# Reading a nanobody interface on ethylene-overproduction protein 1-like, change by change

The surface covered here is a patch of helices plus a short connecting loop. It is mixed ground: leucines, a cysteine and a tyrosine offer greasy contact, the loop offers small polar serines beside an acidic residue, and glutamines and a lysine line another side. The target is ethylene-overproduction protein 1-like, from Pentapetalae, and the sequence shown may be only one domain of it. The binder is a nanobody. Structures and outcomes alike were computed, not measured, so experiments could disagree with any of them.

Target sequence: MDDHKEAEAIAELTKVISFKPDLQLLHLRAASYDSMGDLTSTIRDCEAALCLDSSHTDTLDLYQKVQQRAKEQLPT

Starting nanobody sequence: EVQLQASGGGLVQPGGSLRLSCAASGITSSINATSWYRQAPGKQREVVATIDNKGRISYQDSVEGRFTISRDMAKNTVYLQMNSLKPEDTAVYFCNALVRGIGFIQYWGQGTQVTVSS

Here is the predicted structure of the unmutated complex.
């Protein structure tokens, strides 16, 4: 797939997020990591976004889904 | 530790209304956000509406304007008022509490069935 574009997006988002954490940018970076199959980074960014706004429905939806996928891959 | 009990489901005709209740017990002061999810047969569970401990509210686009989430702090109960119901709203509805720990811990209530059909 086109992981090249996701990696470029993550690099740009990381620069801006490092300057000032932002709900929309953290969600977007989470979605980019999810597209690349990086479940750990997806979870981390979802949790950071939820710390800023725990009512954000798109992030809650992604978080619930990625945690379910992580459970299925690494059942503990 | 949090326990949730959802109620209020039923069978209604298109255009009808229902109000779901999610009563919380246990350490309810630890709840960061309460959400309603729904799951239709053969589909993935999806978030419908959320209210957090600061009163921030968000809705899924398909229900905004028709559904209203609200909270009664004295009763530790979150409500979902569902108006103008459509057959597409047919699903099992679940309430969920998001609790801050070393990440977030999610507590789920049992589902309540909502069926919208002629």
């Amino acid at each position: 797939m086109d992981d090249h574009k996701e990696a470029e997006a993550i690099a740009e988002l990381t620069k801006v997020i490092s300057f000032k954490p932002d709900l929309q940018l953290l969600h977007l970076r989470a979605a980019s990591y999810d597209s690349m199959g990086d479940l750990t980074s997806t979870i981390r960014d979802c949790e950071a976004a939820l710390c800023l706004d725990s009512s954000h429905t798109d992030t809650l939806d992604l978080y619930q889904k990625v945690q379910q996928r992580a459970k299925e891959q690494l059942p503990t | 530790e949090v326990q949730l009990q959802a109620s209020g489901g039923g069978l209604v005709q298109p255009g009808g209304s229902l109000r779901l209740s999610c009563a919380a017990s246990g350490i309810t002061s630890s709840i960061n956000a309460t959400s309603w999810y729904r799951q239709a047969p053969g589909k993935q569970r999806e978030v419908v509406a959320t209210i957090d401990n600061k009163g921030r509210i968000s809705y899924q686009d398909s229900v905004e304007g028709r559904f209203t989430i609200s909270r009664d702090m004295a009763k530790n109960t979150v409500y979902l008022q569902m108006n103008s119901l459509k057959p597409e709203d047919t699903a099992v509805y679940f309430c969920n509490a998001l609790v801050r720990g070393i990440g977030f811990i999610q507590y789920w209530g049992q589902g309540t069935q909502v069926t919208v059909s002629s």

Residues are numbered sequentially along each chain, so nanobody positions may differ from standard antibody numbering.

In the starting model, the nanobody's CDR1 and CDR2 met the target's loop. N32 hydrogen-bonded to S54, and A33 packed on the same serine. D52 also hydrogen-bonded to S54 but sat close to D53, a like charge. R56 formed a salt bridge with D53, while T50 and S58 lay against S55 and its neighbors. In CDR3, F104 packed among the target's E47, L50, C51 and Y63, and Q106 hydrogen-bonded to Q67. Framework residues Y37, Q44, V47 and W108 covered T57, D61, Q64 and K65.

Each trial below is compared with the best design so far.

## 1. Trial 1: L98N

L98N, in CDR3, was a poorer predicted binder, so the starting design stayed the best. L98 had made only light contact with the target's L50, S54, L60 and Y63. The model gave no reliable placement for N98. A likely reason is polarity: asparagine gives up leucine's greasy surface beside two leucines and a tyrosine.

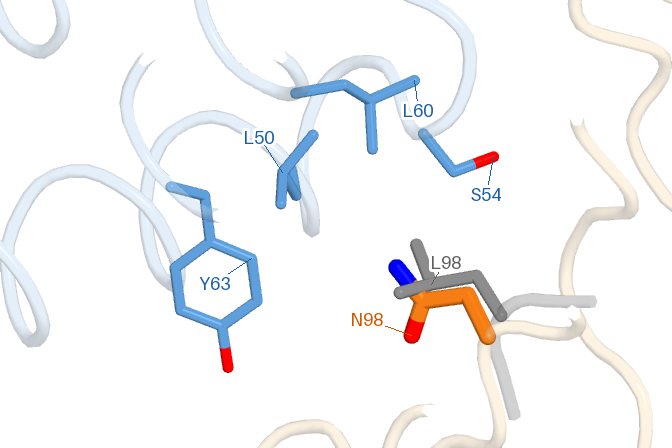
Close-up of L98N, with the old side chain in gray, the new one in orange and target residues L50, S54, L60 and Y63 in blue. Throughout, dashed lines are the polar contacts of just the one model drawn; the description keeps to bonds found in a majority of the models.

## 2. Trial 2: S58Y

S58Y, in CDR2, was less likely to bind, by the model, and was not kept. S58 had used its side chain to hydrogen-bond to the backbone of the target's S55, and had packed on T57. Y58 could not be positioned with confidence. Tyrosine is far larger than serine, and the bulk may have been hard to fit at this spot.

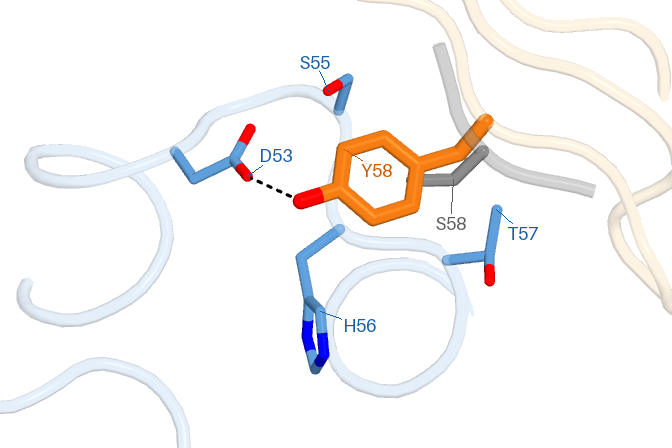
Close-up of S58Y, with target residues D53, S55, H56 and T57.

## 3. Trial 3: D52E + F104A

D52E + F104A was expected to be a much weaker binder, and neither change was carried forward. D52 had touched S54 and S55, and F104 had packed on E47, L50, C51 and Y63. Neither new residue had a trustworthy position. Alanine removes a large aromatic surface, a plausible source of loss, but this trial alone could not divide the blame.

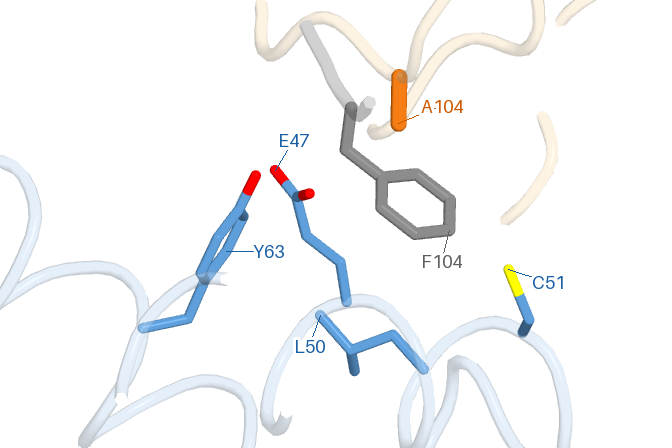
Close-up of F104A, the variant laid onto the earlier design's pose, with target residues E47, L50, C51 and Y63.

## 4. Trial 4: D52E

D52E on its own was predicted to bind about as well as the best design so far, which was left unchanged. The hydrogen bond from D52 to S54 disappeared, and E52 packed only on S55, where S58 now packed too. Glutamate keeps the negative charge and adds a little length, which may be why so little changed. The result also suggests that F104A caused most of the damage in the previous trial, though an interaction between the two changes remains possible.

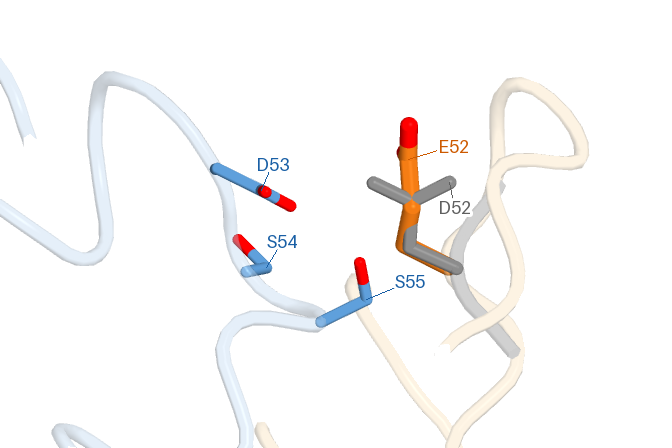
Close-up of D52E, with target residues D53, S54 and S55.

## 5. Trial 5: D52Y

D52Y was predicted to impair binding severely, and D52 was retained. The aspartate's hydrogen bond to S54 and its packing on S54 and S55 had no dependable replacement, since Y52 was not confidently placed. Tyrosine is both bulkier than an acid and uncharged; either difference could matter here.

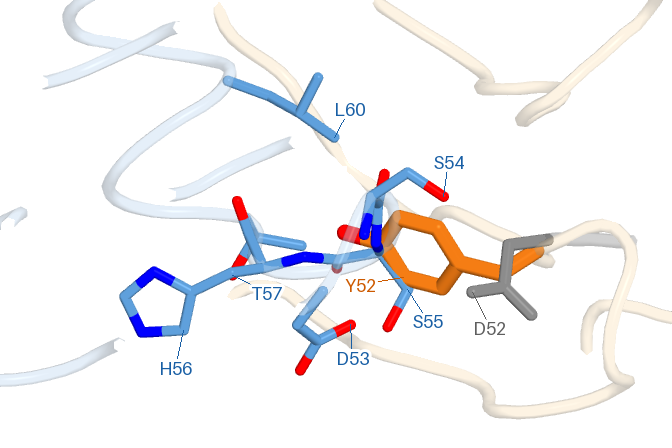
Close-up of D52Y, the variant laid onto the earlier design's pose, with target residues D53, S54, S55, H56, T57 and L60.

## 6. Trial 6: S58G

S58G was a better predicted binder and became the best design so far. On paper the contacts got poorer: the hydrogen bond to the backbone of S55 went, G58 only grazed S55 and T57, and D52 no longer packed on S55. The contact list therefore does not explain the gain. One possibility is that the smallest residue simply sits more easily here.

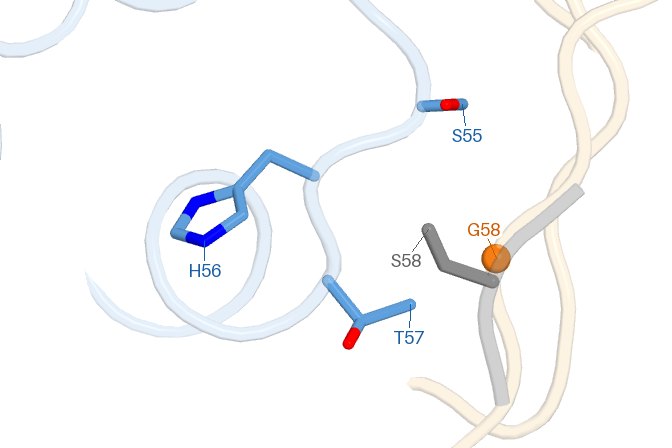
Close-up of S58G, with target residues S55, H56 and T57.

## 7. Trial 7: T50P + G101R

With T50P + G101R, the modelled interface improved, and both changes were carried forward alongside G58. T50, in CDR2, had packed on S55 and L60; P50 kept those contacts and added T57. In CDR3, neither G101 nor R101 held a steady target contact. Elsewhere, R45 gained a hydrogen bond to Q64, D52 packed on S55 again, and R100 packed on C51. Proline's nonpolar ring may suit T57 and L60, but the two changes were not separated, so neither can claim the gain.

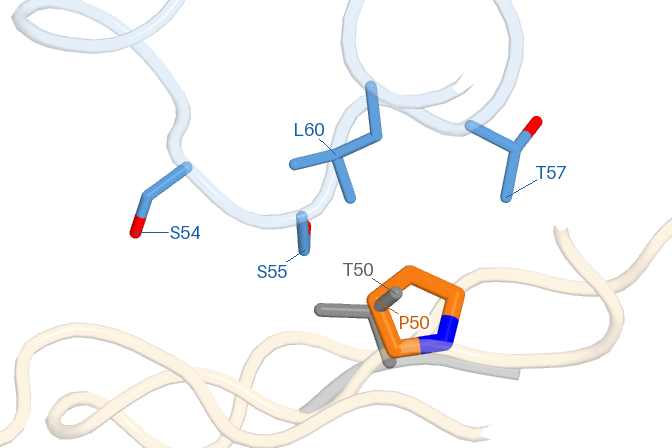
Close-up of T50P, with target residues S54, S55, T57 and L60.

## 8. Trial 8: R100V

R100V, in CDR3, was a far poorer predicted binder and was dropped. R100 had packed on the target's C51, whereas V100 had no confident position. Valine is shorter than arginine and carries no charge, so it may reach less of the surface.

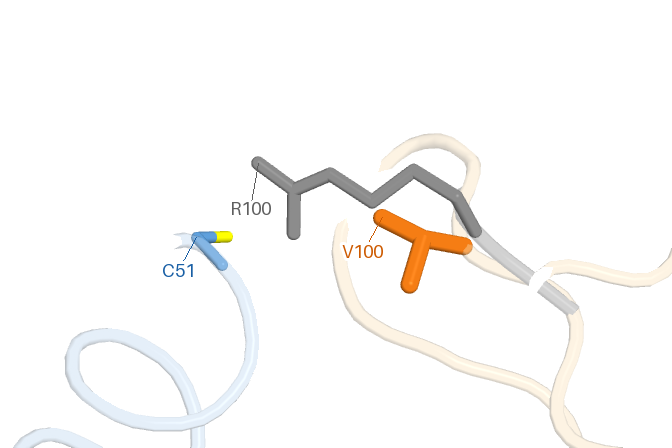
Close-up of R100V, the variant laid onto the earlier design's pose, with target residue C51.

## 9. Trial 9: R100I

R100I was also expected to be a much weaker binder, leaving R100 in place. This time the model did offer a pose, but a shifted one. I100 made only faint contact with C51, and framework contacts were lost: Q44 on K65, the R45 hydrogen bond to Q64, and the V47 backbone hydrogen bond to D61. Like valine, isoleucine lacks arginine's length and charge, so a greasy side chain appears to be a poor substitute.

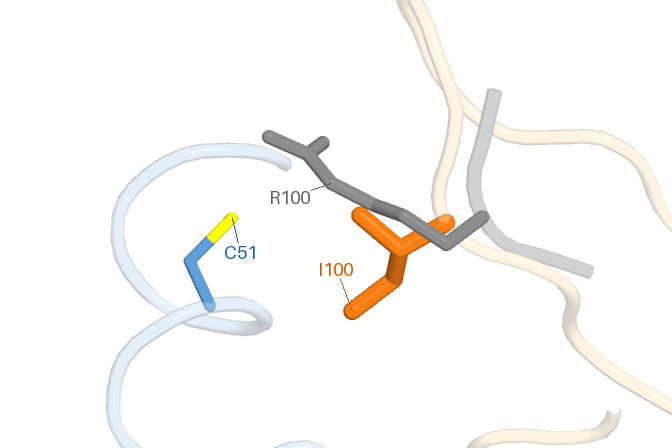
Close-up of R100I, with target residue C51.

## 10. Trial 10: P50T + G58S

P50T + G58S, which restored the original residues at both positions, was much less likely to bind, by the model. P50 and G58 were kept. T50 lost the packing on T57, while S58 regained its hydrogen bond to the backbone of S55 and packed on S55 and T57. Yet R45 lost its hydrogen bonds to Q64, and Q106 came away from Y63. The recovered contacts evidently did not make up for the rest, but the two reversals were made together and cannot be weighed separately.

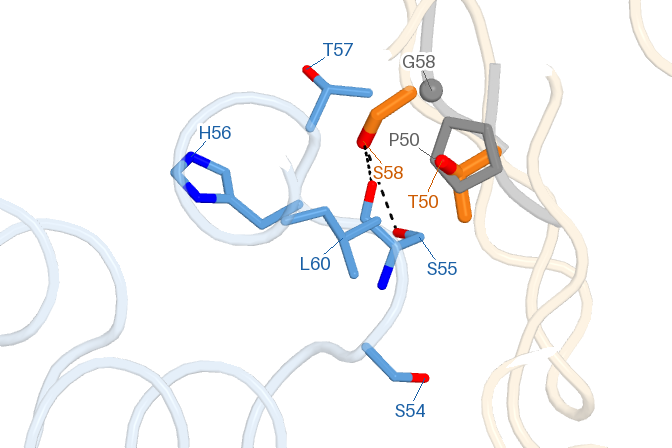
Close-up of P50T and G58S, with target residues S54, S55, H56, T57 and L60.

## 11. Trial 11: Q106M

Q106M, in CDR3, was predicted to improve binding and joined the best design so far. Q106 had been packed on the target's Y63; M106 packed on both Y63 and Q64. Methionine is about as long as glutamine but much less polar, which probably suits the face of an aromatic residue better.

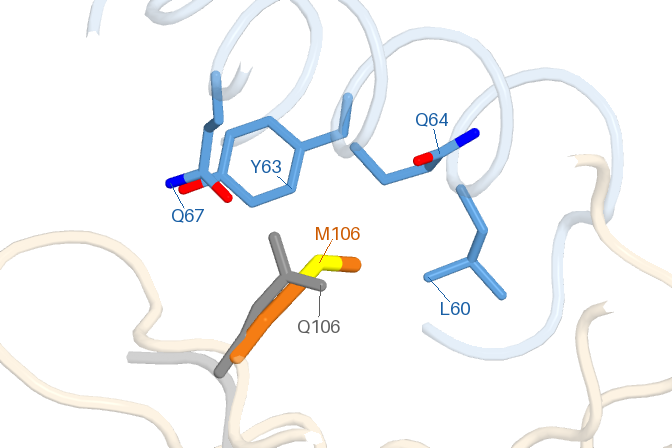
Close-up of Q106M, with target residues L60, Y63, Q64 and Q67.

## 12. Trial 12: A33L + G103R

A33L + G103R made for a far poorer predicted binder, and neither change was kept. A33, in CDR1, had packed on S54, and G103, in CDR3, had lightly touched E47. The model settled on no clear position for either replacement. Both add considerable bulk, which may be the problem, but the pair leaves their shares unknown.

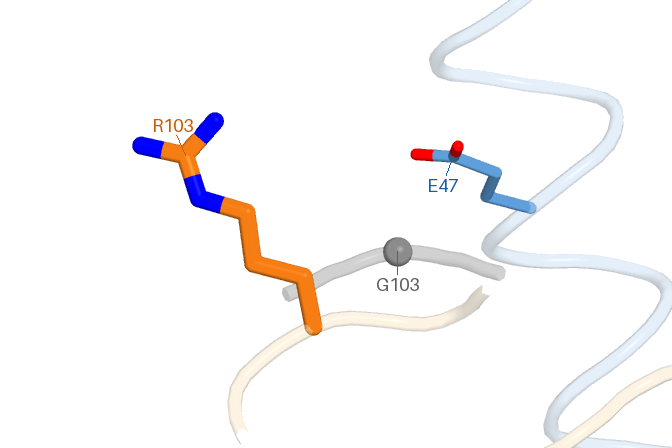
Close-up of G103R, the variant laid onto the earlier design's pose, with target residue E47.

## 13. Trial 13: Y59L

Y59L made no real difference to predicted binding, and Y59 stayed. Tyrosine and leucine alike made only slight contact with the target's T57. A position this marginal plausibly has little influence.

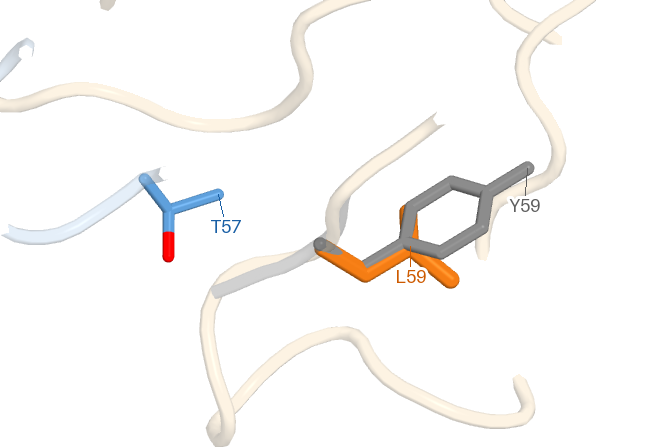
Close-up of Y59L, with target residue T57.

## 14. Trial 14: L98F

L98F was predicted to impair binding badly, so L98 was retained. By now the leucine packed on Y63, and F98 could not be placed reliably. Phenylalanine is still greasy, so polarity cannot be the explanation as it might be for asparagine. Its larger size is the likelier obstacle.

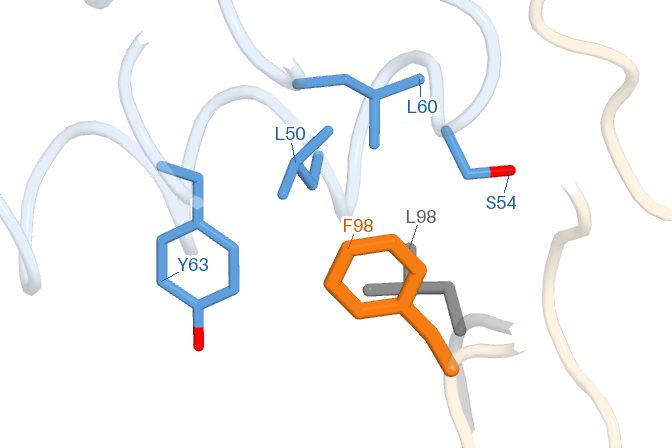
Close-up of L98F, the variant laid onto the earlier design's pose, with target residues L50, S54, L60 and Y63.

## 15. Trial 15: M106N

With M106N, the modelled interface deteriorated sharply, and M106 remained. Its packing on Y63 and Q64 had no confident counterpart in N106. Asparagine is shorter and more polar than methionine, so it probably offers these residues less nonpolar surface.

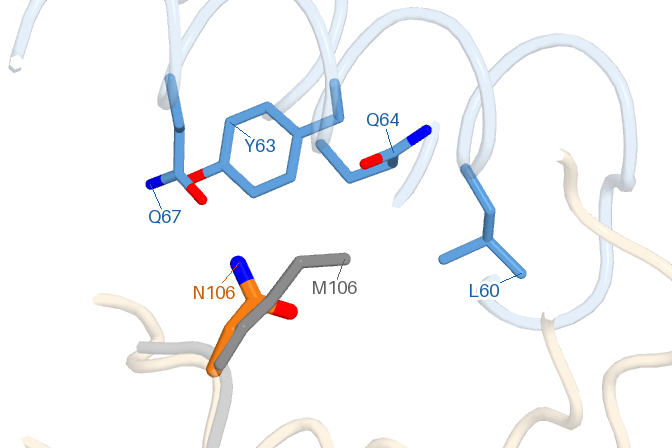
Close-up of M106N, the variant laid onto the earlier design's pose, with target residues L60, Y63, Q64 and Q67.

## 16. Trial 16: D52Y

D52Y, now tested in the improved background, was again a far poorer predicted binder and was rejected. D52 had kept its hydrogen bond to S54 and its packing on S54 and S55, despite the like charge of D53 nearby. Y52 once more lacked a dependable pose. The other accepted changes had not made room for this bulky, uncharged side chain.

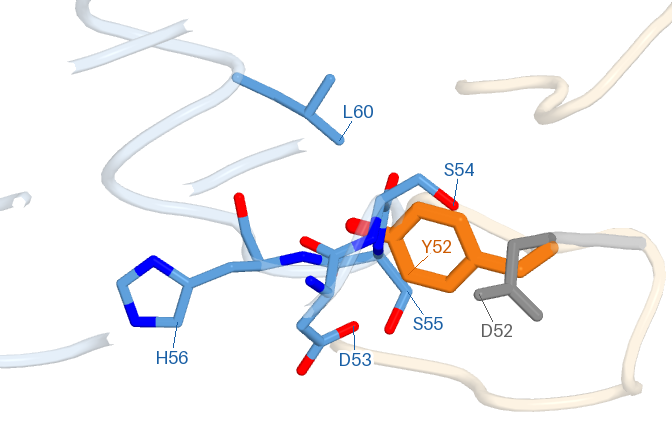
Close-up of D52Y, the variant laid onto the earlier design's pose, with target residues D53, S54, S55, H56 and L60.

## 17. Trial 17: G58D

G58D was expected to be a much weaker binder, and G58 was kept. The glycine had only brushed S55 and T57, and D58 had no reliable placement. Aspartate adds both size and a negative charge, the latter unhelpful if it lies near the target's D53.

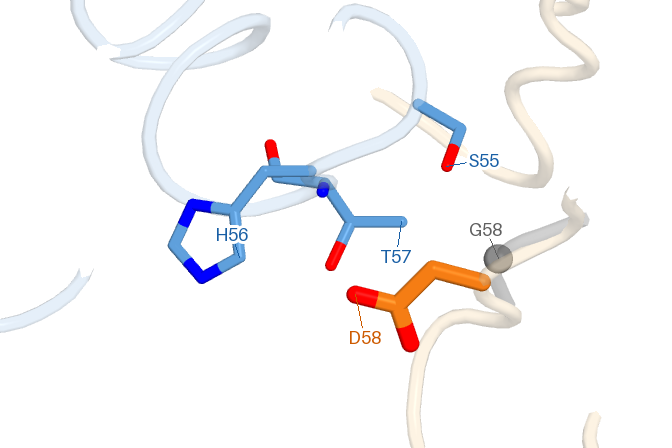
Close-up of G58D, the variant laid onto the earlier design's pose, with target residues S55, H56 and T57.

## 18. Trial 18: G58R + G103A

G58R + G103A was less likely to bind, by the model, so both glycines stayed. R58 did form a salt bridge with the target's D53 and packed on S55 and H56, but D52 lost its hydrogen bond to S54. A103 touched E47 as lightly as G103 had. Opposite charge was evidently not enough; the bulk of arginine may have cost more than it gained, though the contribution of G103A is unknown.

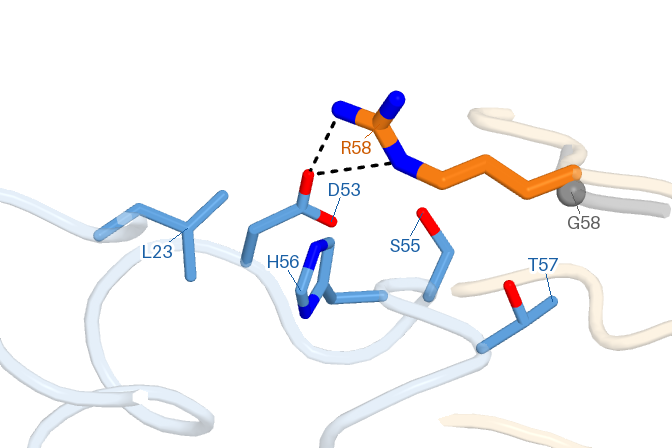
Close-up of G58R, with target residues L23, D53, S55, H56 and T57.

## 19. Trial 19: I57Y

I57Y, in CDR2, left predicted binding essentially unchanged, and I57 was kept. Either residue made only slight contact with S55, so the contacts offer no reason to expect much effect.

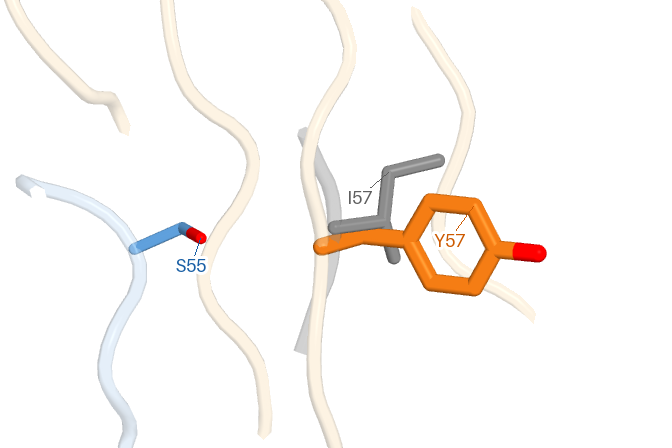
Close-up of I57Y, with target residue S55.

## The overall best design

The overall best was the design reached with Q106M. It carries T50P, S58G, G101R and Q106M, and is predicted to bind far better than the starting nanobody. Confidence in its modelled interface is only moderate.

Final nanobody sequence: EVQLQASGGGLVQPGGSLRLSCAASGITSSINATSWYRQAPGKQREVVAPIDNKGRIGYQDSVEGRFTISRDMAKNTVYLQMNSLKPEDTAVYFCNALVRRIGFIMYWGQGTQVTVSS

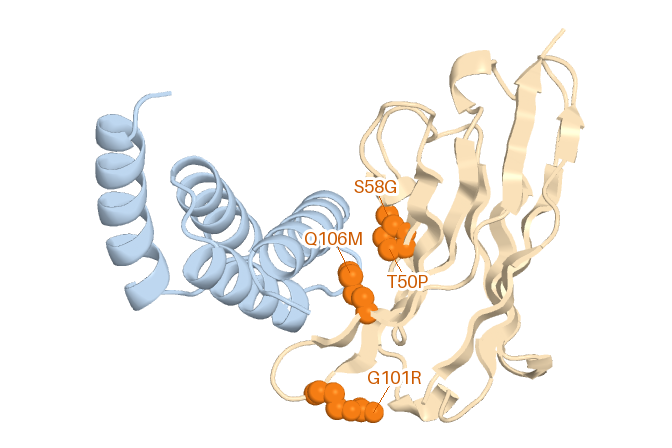
The whole final complex, with the target in pale blue, the binder in pale orange and the side chains that differ from the start as orange spheres.

## What this target wants from a binder

Around the target's Y63, the predictions favor nonpolar side chains of the right size. Leucine at 98 was preferred to both polar asparagine and larger phenylalanine. Methionine at 106 was preferred to glutamine and asparagine. F104 probably matters for its broad aromatic packing on E47, L50, C51 and Y63, although its replacement was tried only alongside D52E.

Facing the target's S54 and S55, position 52 favors a compact acid. Glutamate was tolerated, while tyrosine failed in two backgrounds. R56 meets the charge of D53 with a salt bridge in the final model, but it was never varied.

Position 58 favors glycine. Tyrosine and aspartate were predicted to be worse, as was arginine alongside G103A, even with a new salt bridge. Serine's extra hydrogen bond did not make it the better choice. Proline at 50 looks favorable, but it was always tested with another change, so its own value is uncertain, as is that of R101.

Keep arginine at 100, where valine and isoleucine both fared far worse. Positions 57 and 59 seem more forgiving. Above all, the predictions advise against adding bulk where the fit is close, and against judging a change by its count of polar contacts alone.